A nanobody against a GNAT family acetyltransferase from Bacillus wiedmannii

The surface that this nanobody covers on its target, a GNAT family acetyltransferase from Bacillus wiedmannii, consists mainly of β-strands, together with adjoining loops and a little helix. It presents aromatic, aliphatic and charged side chains close together. All structures described here are predicted, and each judgement of binding is computed from their interfaces rather than measured.

The target sequence, which may be one domain of the protein, is: MDAYKVKIDHVEYEVEKTLKETNGYVFLVEFAGGSQWVDEDDTREVLFECDECGRETWVEAGTWALNRGFCYSCNCDYEGG

The starting nanobody sequence is: QVQLVESGGGLVQAGGSLRLSCGASGTIFRLAQMGWYRQASGKQRELVASINDEGNTNYADSVKGRFTISRDNAKNTVYLQMNSLKPEDTAVYYCKAIEIYGEYANTYWGQGTQVTVSS

Here is the predicted structure of the unmutated complex.
């Protein structure tokens, strides 16, 4: 999963790079003063392309859907409903 | 094993200043992004300031112009200079390190130091 944007305090920021950590992601986020690494825990939502259906989607941080790289619909199907 | 140890917290009058320090061991400090976070009683933890390996900084709007983050790579230490302190700055302040290793990231937290700003 490669994120395009994150929301932090209701503001959208561009993501340059996504790395996997043990229990989530870390994003290289563009700020006015230069890019900074931001843990998933410090974000509200992440915009990415679903690994299953290819749909561009916002998913909340800290969810299984995001962990799997799925939109909510595809994650529901993965979990059997 | 990475260890982060904060110091410099305490009780201070409104309008006063404090300097927090965070000493790091067990990491390649010059390559880590360092940050200060705070958590007031009953509230969510929030970012205060961060400084990446190139020295670029980011600040919460509530502390801009009053707080300054800096790093000393020779001493493996990150600092938070806090000026013009207000009662709403009262919180436990935590040091955080994000270590990037190729395609992997590791995050480490300190134990925290209490800052109390009285009226």
């Amino acid at each position: 999963m490669d994120a395009y944007k994150v929301k932090i305090d209701h503001v959208e920021y561009e993501v340059e790079k996504t790395l996997k950590e043990t229990n989530g992601y870390v994003f290289l986020v563009e700020f006015a003063g230069g890019s900074q690494w931001v843990d998933e825990d410090d974000t509200r939502e992440v915009l990415f392309e679903c690994d299953e259906c290819g749909r561009e989607t916002w998913v909340e941080a800290g969810t299984w859907a995001l962990n799997r790289g799925f939109c909510y619909s595809c994650n529901c199907d993965y979990e059997g409903g | 094993q990475v260890q982060l140890v904060e110091s410099g917290g305490g009780l201070v009058q409104a309008g006063g200043s404090l300097r927090l320090s965070c000493g790091a061991s067990g990491t390649i400090f010059r390559l880590a992004q360092m940050g200060w976070y705070r958590q007031a009683s009953g509230k969510q933890r929030e970012l205060v300031a961060s400084i990446n390996d190139e020295g670029n900084t980011n600040y919460a709007d509530s502390v801009k112009g009053r707080f300054t983050i800096s790093r000393d790579n020779a001493k493996n230490t990150v600092y938070l200079q806090m000026n013009s302190l207000k009662p709403e700055d009262t919180a436990v302040y935590y040091c955080k390190a994000i270590e990037i290793y190729g395609e992997y990231a590791n995050t480490y937290w300190g134990q925290g130091t209490q800052v109390t700003v009285s009226s």

Residues are numbered sequentially along each chain, not by an antibody numbering scheme. In the starting model, the binder's CDR1 residue Q33 lies against target Q36 and W37, while CDR2 meets target F31, S35 and Q36. CDR3 covers target L19, E21, V26 and W37, and its K96 forms salt bridges with target D39 and D42. The binder's framework residue Y37 also hydrogen-bonds to D42. Each mutant is compared with the parent sequence, meaning the best design up to that point.

If E103→N is engineered into CDR3, the target is predicted to find the binder an unchanged partner. Both glutamate and asparagine only graze target L19 and K20. Removing the charge and shortening the side chain appear to matter little at so peripheral a position, and E103 stays.

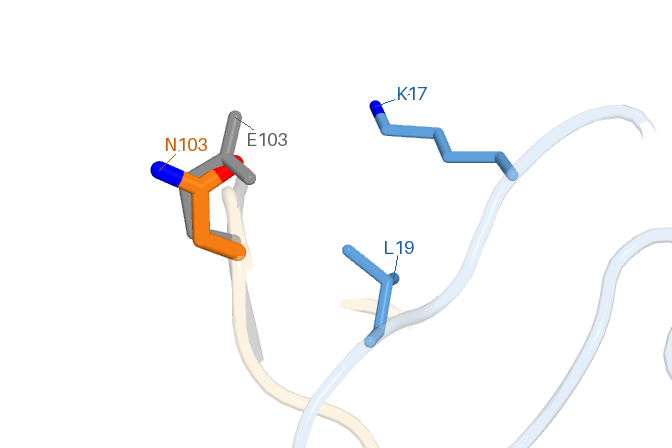
Binder E103→N beside target K17 and L19, with the old side chain in gray, the new one in orange and target residues in blue. Throughout, dashed lines are the polar contacts of just the one model drawn; the text goes by what most predictions agree on, which may be fewer bonds.

The N58→Y mutant, altered in CDR2, is predicted to engage the target about as strongly as the parent sequence does. Asparagine rests against target F31 and Q36, and tyrosine does the same. There is room for an aromatic ring, but it brings no evident advantage and is not adopted.

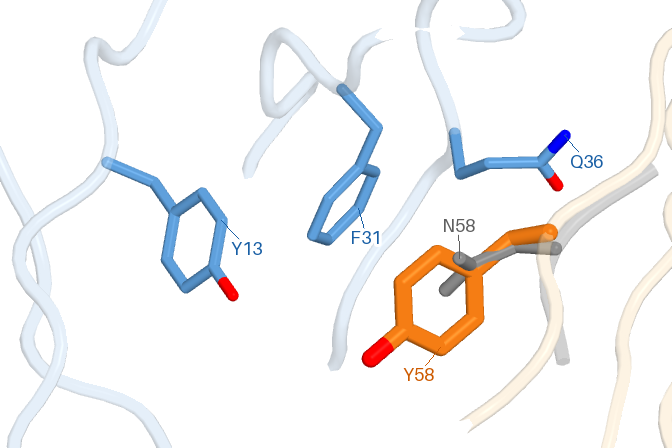
Binder N58→Y with target Y13, F31 and Q36.

For N52→L, also in CDR2, the computed verdict is detrimental. Asparagine hydrogen-bonds to the backbone of target S35, which a leucine side chain cannot do. Leucine leans on target Q36 instead, and the bond from binder Q33 to the Q36 side chain disappears as well. The nonpolar contact seems a poor exchange for these polar ones, and N52 is retained.

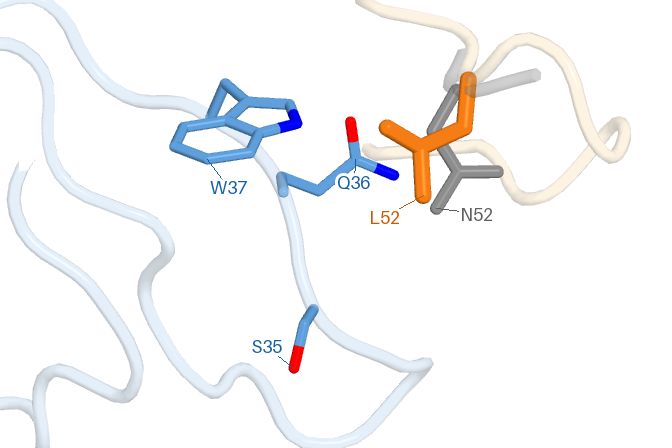
Binder N52→L with target S35, Q36 and W37.

With N58→P in place, the binder is expected to be a looser partner. Proline still touches target Q36 but no longer reaches F31, and a new contact between binder N52 and Q36 does not make up the difference. The loss of F31 is a plausible cause, although proline may also constrain the backbone unfavorably. The replacement is dropped.

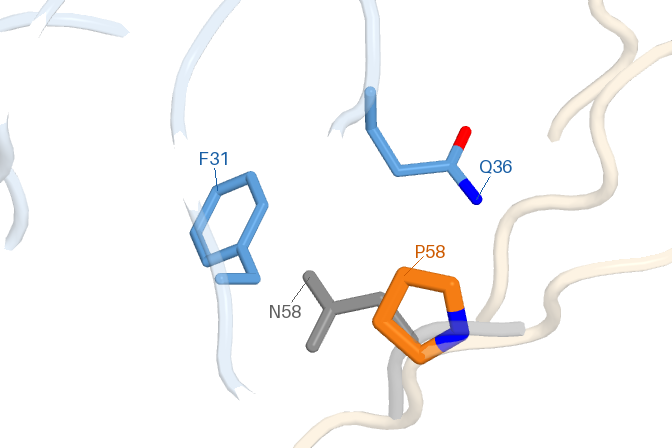
Binder N58→P with target F31 and Q36.

The N58→L mutant is modelled as engaging the target more strongly than the parent sequence. Leucine lies against target F31 and Q36, just as asparagine does, so the contacts alone do not explain the gain. A wholly nonpolar side chain may suit the phenylalanine ring better than an amide, and since tyrosine gives no such gain, shape may matter too. L58 enters the parent sequence.

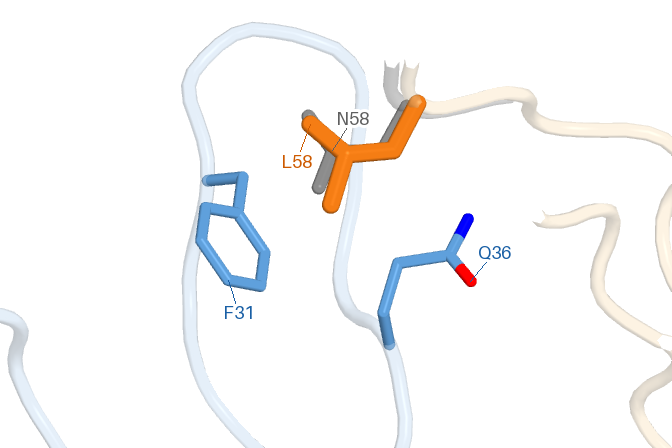
Binder N58→L with target F31 and Q36.

The prediction for T107→I, in CDR3, is beneficial. Threonine hydrogen-bonds to target E21 through both side chain and backbone. Isoleucine gives up those bonds and fits against target E21, V26 and D39. Nearby, binder E103 settles on target L19, while binder Y104 gains contact with E21 and a hydrogen bond to the backbone of target T22. The larger nonpolar group probably covers V26 and the carbon portions of the acidic residues, helping the loop to sit more closely. I107 is carried forward.

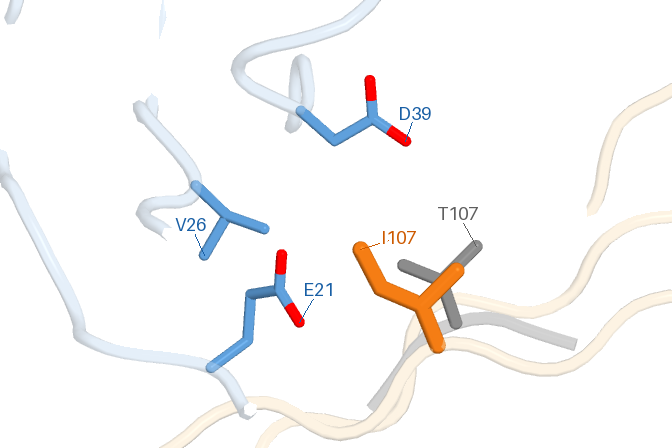
Binder T107→I with target E21, V26 and D39.

Introducing T57→A into CDR2 should, by prediction, leave the binder an essentially unchanged partner. Threonine hardly reaches target Q36, and the same is true of alanine. The hydroxyl appears to contribute little to the interface, and the parent sequence keeps T57.

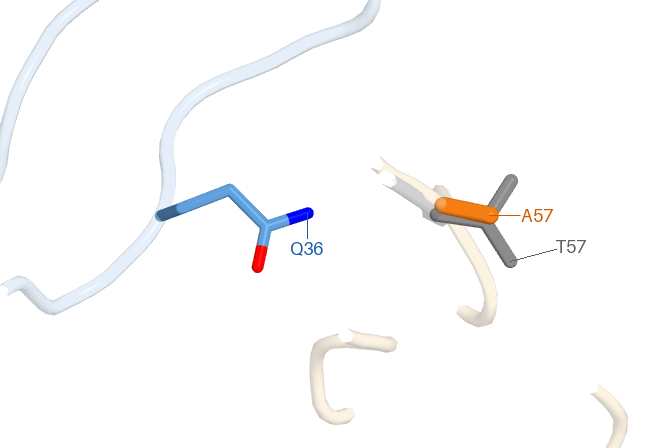
Binder T57→A with target Q36.

The I51→T mutant, another change in CDR2, is computed to engage the target about as well as the parent sequence. Either residue makes only glancing contact with target Q36, which may be why a smaller, more polar side chain is tolerated. I51 remains.

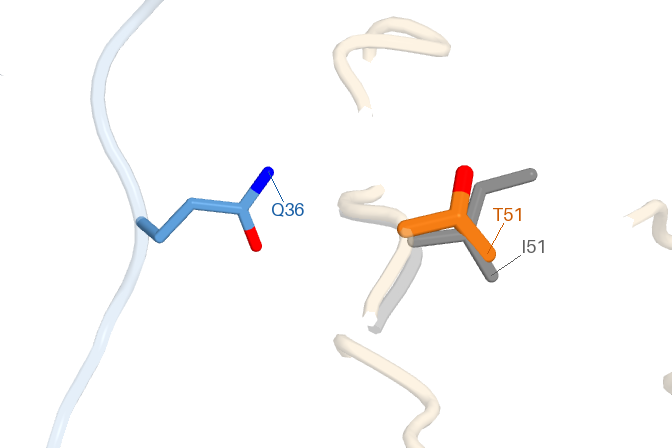
Binder I51→T with target Q36.

For S50→Y and N56→I in CDR2, combined with I100→L in CDR3, the computed verdict is strongly detrimental. Serine's hydrogen bond to target Q36 is lost, as the much larger tyrosine presses against Q36 and bonds to target D42 instead. Position 56 keeps its backbone hydrogen bond to Q36. Leucine at 100 retains target W37 but loses L19. In addition, binder Q33 loses its bond to the Q36 side chain, and binder E103 leaves L19. Disruption around both Q36 and L19 could account for the decline, but no single replacement can be blamed, and none is kept.

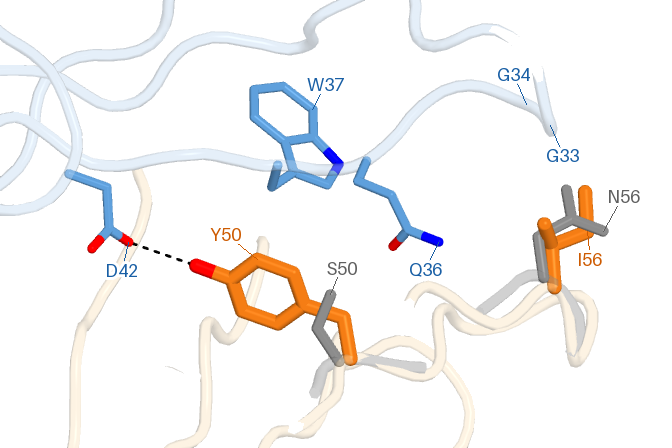
Binder N56→I and S50→Y with target G33, G34, Q36, W37 and D42.

If T57→D, L58→V and I98→N are introduced together, the target is predicted to find the binder a far looser partner. The mutant cannot be placed on the target with confidence, so its contacts are unknown. In the parent sequence, T57 is marginal, L58 covers target F31 and Q36, and the CDR3 residue I98 rests on target W37. Shortening one hydrophobic contact while making another polar may be responsible, though the added charge cannot be excluded. All three are discarded.

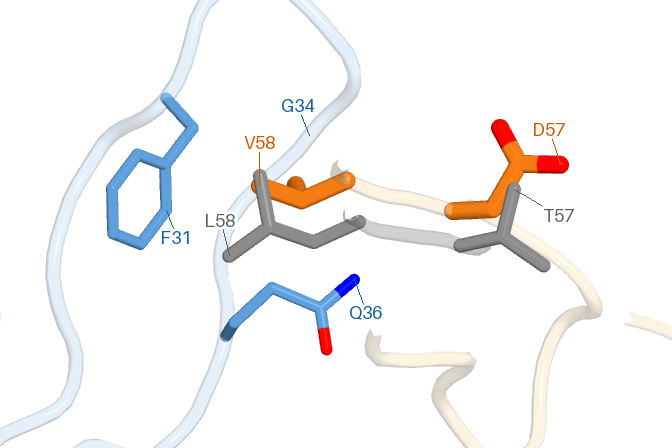
Binder L58→V and T57→D with target F31, G34 and Q36.

The mutant carrying T57→S, I100→V and I107→V is predicted to engage the target less strongly than the parent sequence. Position 57 remains at the fringe of target Q36. Valine at 100 holds target W37 but falls short of L19, and valine at 107 only brushes target E21, V26 and D39. Binder E103 also loses L19, and binder Y104 loses target K20 and E21. Each valine is one carbon smaller than the isoleucine it replaces, and together they seem to loosen CDR3, although their separate effects are unresolved. The parent sequence stands.

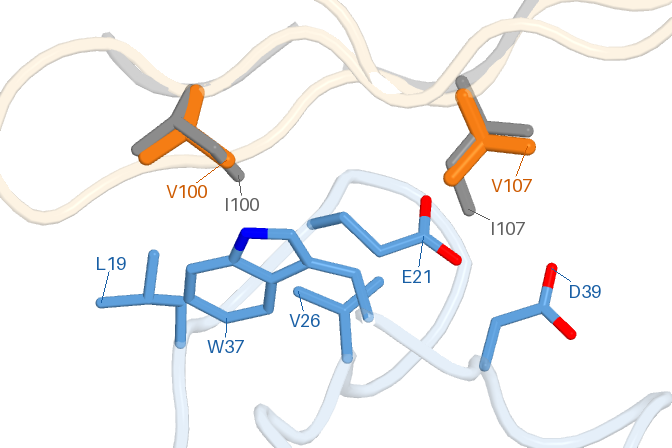
Binder I107→V and I100→V with target L19, E21, V26, W37 and D39.

For I98→V alone, the computed verdict is inconsequential. Valine lies on target W37 as isoleucine does. Here the same shortening preserves the contact, which suggests that the smaller branched side chain is enough to meet the indole ring. With nothing gained, I98 is kept.

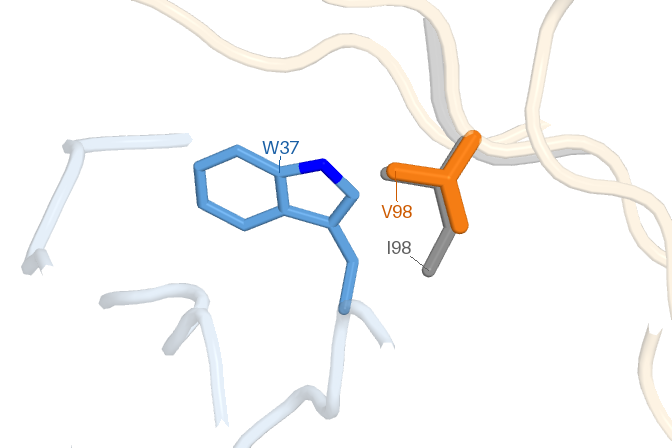
Binder I98→V with target W37.

With E103→D, the binder is expected to remain much the same partner for the target. In the current parent sequence, glutamate forms a salt bridge with target K17 and touches L19, whereas the shorter aspartate merely skims L19 and K20. As with the earlier asparagine, the result suggests that this side chain adds little, even when it finds a salt bridge. E103 stays.

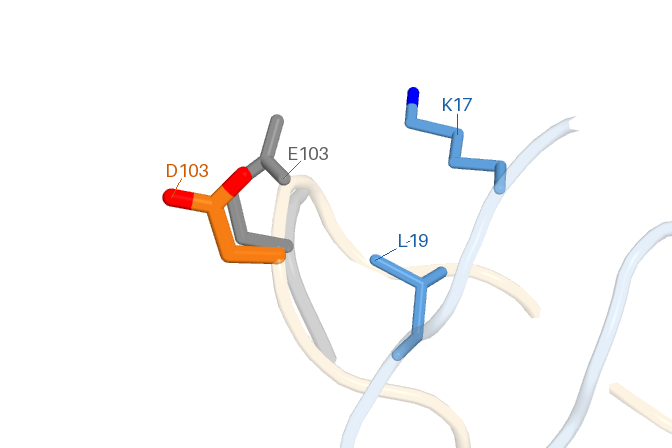
Binder E103→D with target K17 and L19.

The mutant combining N52→F, L58→I and I98→T is predicted to engage the target far less strongly than the parent sequence. It yields no reliable model of the complex, so only the original contacts can be discussed. Phenylalanine could not reproduce the bond from N52 to the backbone of target S35, isoleucine would change the shape offered to target F31 and Q36, and threonine would bring a hydroxyl toward target W37. Any of these might contribute, and the set is rejected.

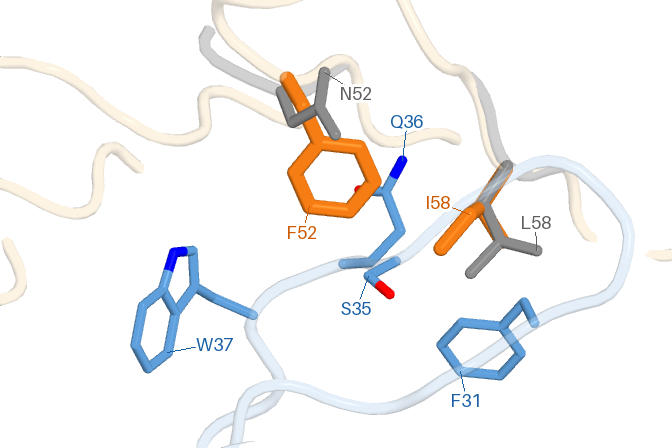
Binder N52→F and L58→I, laid onto the parent's pose, with target F31, S35, Q36 and W37.

For L31→I in CDR1, N56→D in CDR2 and E99→D in CDR3, taken together, the computed verdict is beneficial. Binder positions 31 and 99 make no consistent contact with the target before or after. Aspartate at 56 preserves the backbone hydrogen bond to target Q36 and adds contact with G34, where the lack of a side chain allows a close approach. This is the visible difference, but the other replacements could act through loop conformation, so the gain belongs to the set. All three join the parent sequence.

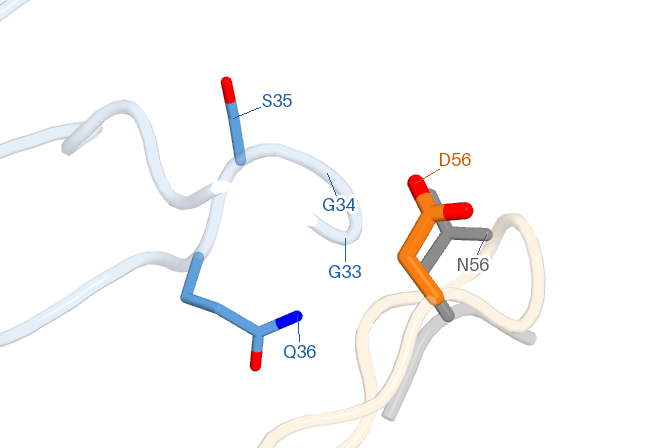
Binder N56→D with target G33, G34, S35 and Q36.

If N52→S, K96→H and I98→L are engineered into the binder, the target is predicted to find it a much looser partner. The position of this mutant on the target is too uncertain to assign contacts. Histidine is shorter than lysine and mostly uncharged at neutral pH, so it is unlikely to sustain the salt bridges with target D39 and D42. Serine may fall short of the target's S35 backbone, and leucine may fit W37 differently. These possibilities cannot be separated, and none of the replacements is adopted.

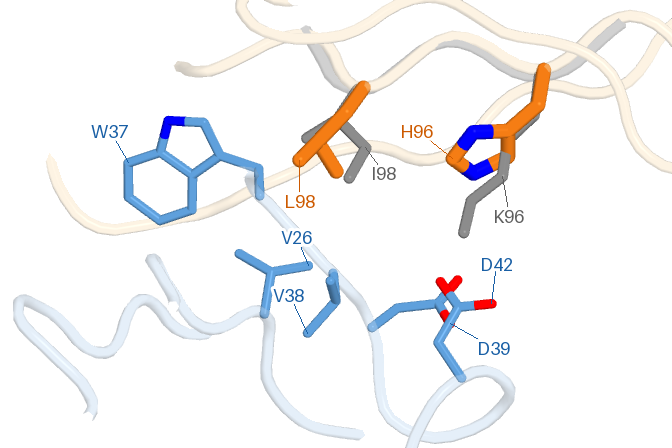
Binder I98→L and K96→H, laid onto the parent's pose, with target V26, W37, V38, D39 and D42.

The best design overall carries L31→I, N56→D, N58→L, E99→D and T107→I. It is predicted to bind far better than the starting nanobody, and its interface is modelled with confidence.

Its sequence is: QVQLVESGGGLVQAGGSLRLSCGASGTIFRIAQMGWYRQASGKQRELVASINDEGDTLYADSVKGRFTISRDNAKNTVYLQMNSLKPEDTAVYYCKAIDIYGEYANIYWGQGTQVTVSS

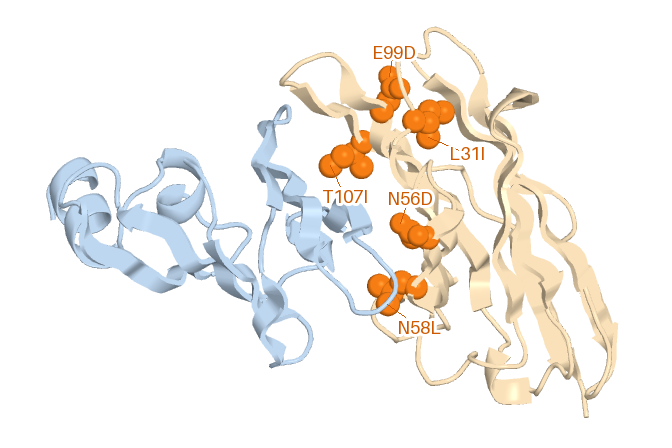
The final complex, with the target in pale blue, the binder in pale orange and the side chains that differ from the start as orange spheres.

The predictions favor a binder that combines well-fitted aliphatic side chains with a preserved polar network. Leucine at binder position 58 suits target F31 and Q36, and isoleucine at 107 suits E21, V26 and D39; these are the replacements that improve the design on their own. Target W37 accepts isoleucine or valine at 98, while at 100 only isoleucine, of the residues tried, also reaches L19. Binder A105 completes this surface by touching V26 and pairing its backbone with that of target K20.

On the polar side, the favored models keep binder Q33, S50 and the backbone of residue 56 bonded to target Q36, and N52 bonded to the S35 backbone. Binder K96 pairs with target D39 and D42, and binder Y37 also bonds to D42. Aspartate at 56 is favored in the company of I31 and D99, while the single replacements tried at 51, 57 and 103 make little difference. The predictions argue against leucine at 52 and proline at 58. Less certainly, because the evidence comes from combined replacements, they also argue against bulk at 50, loss of the positive charge at 96, polar residues at 98 and shorter side chains at 100 and 107.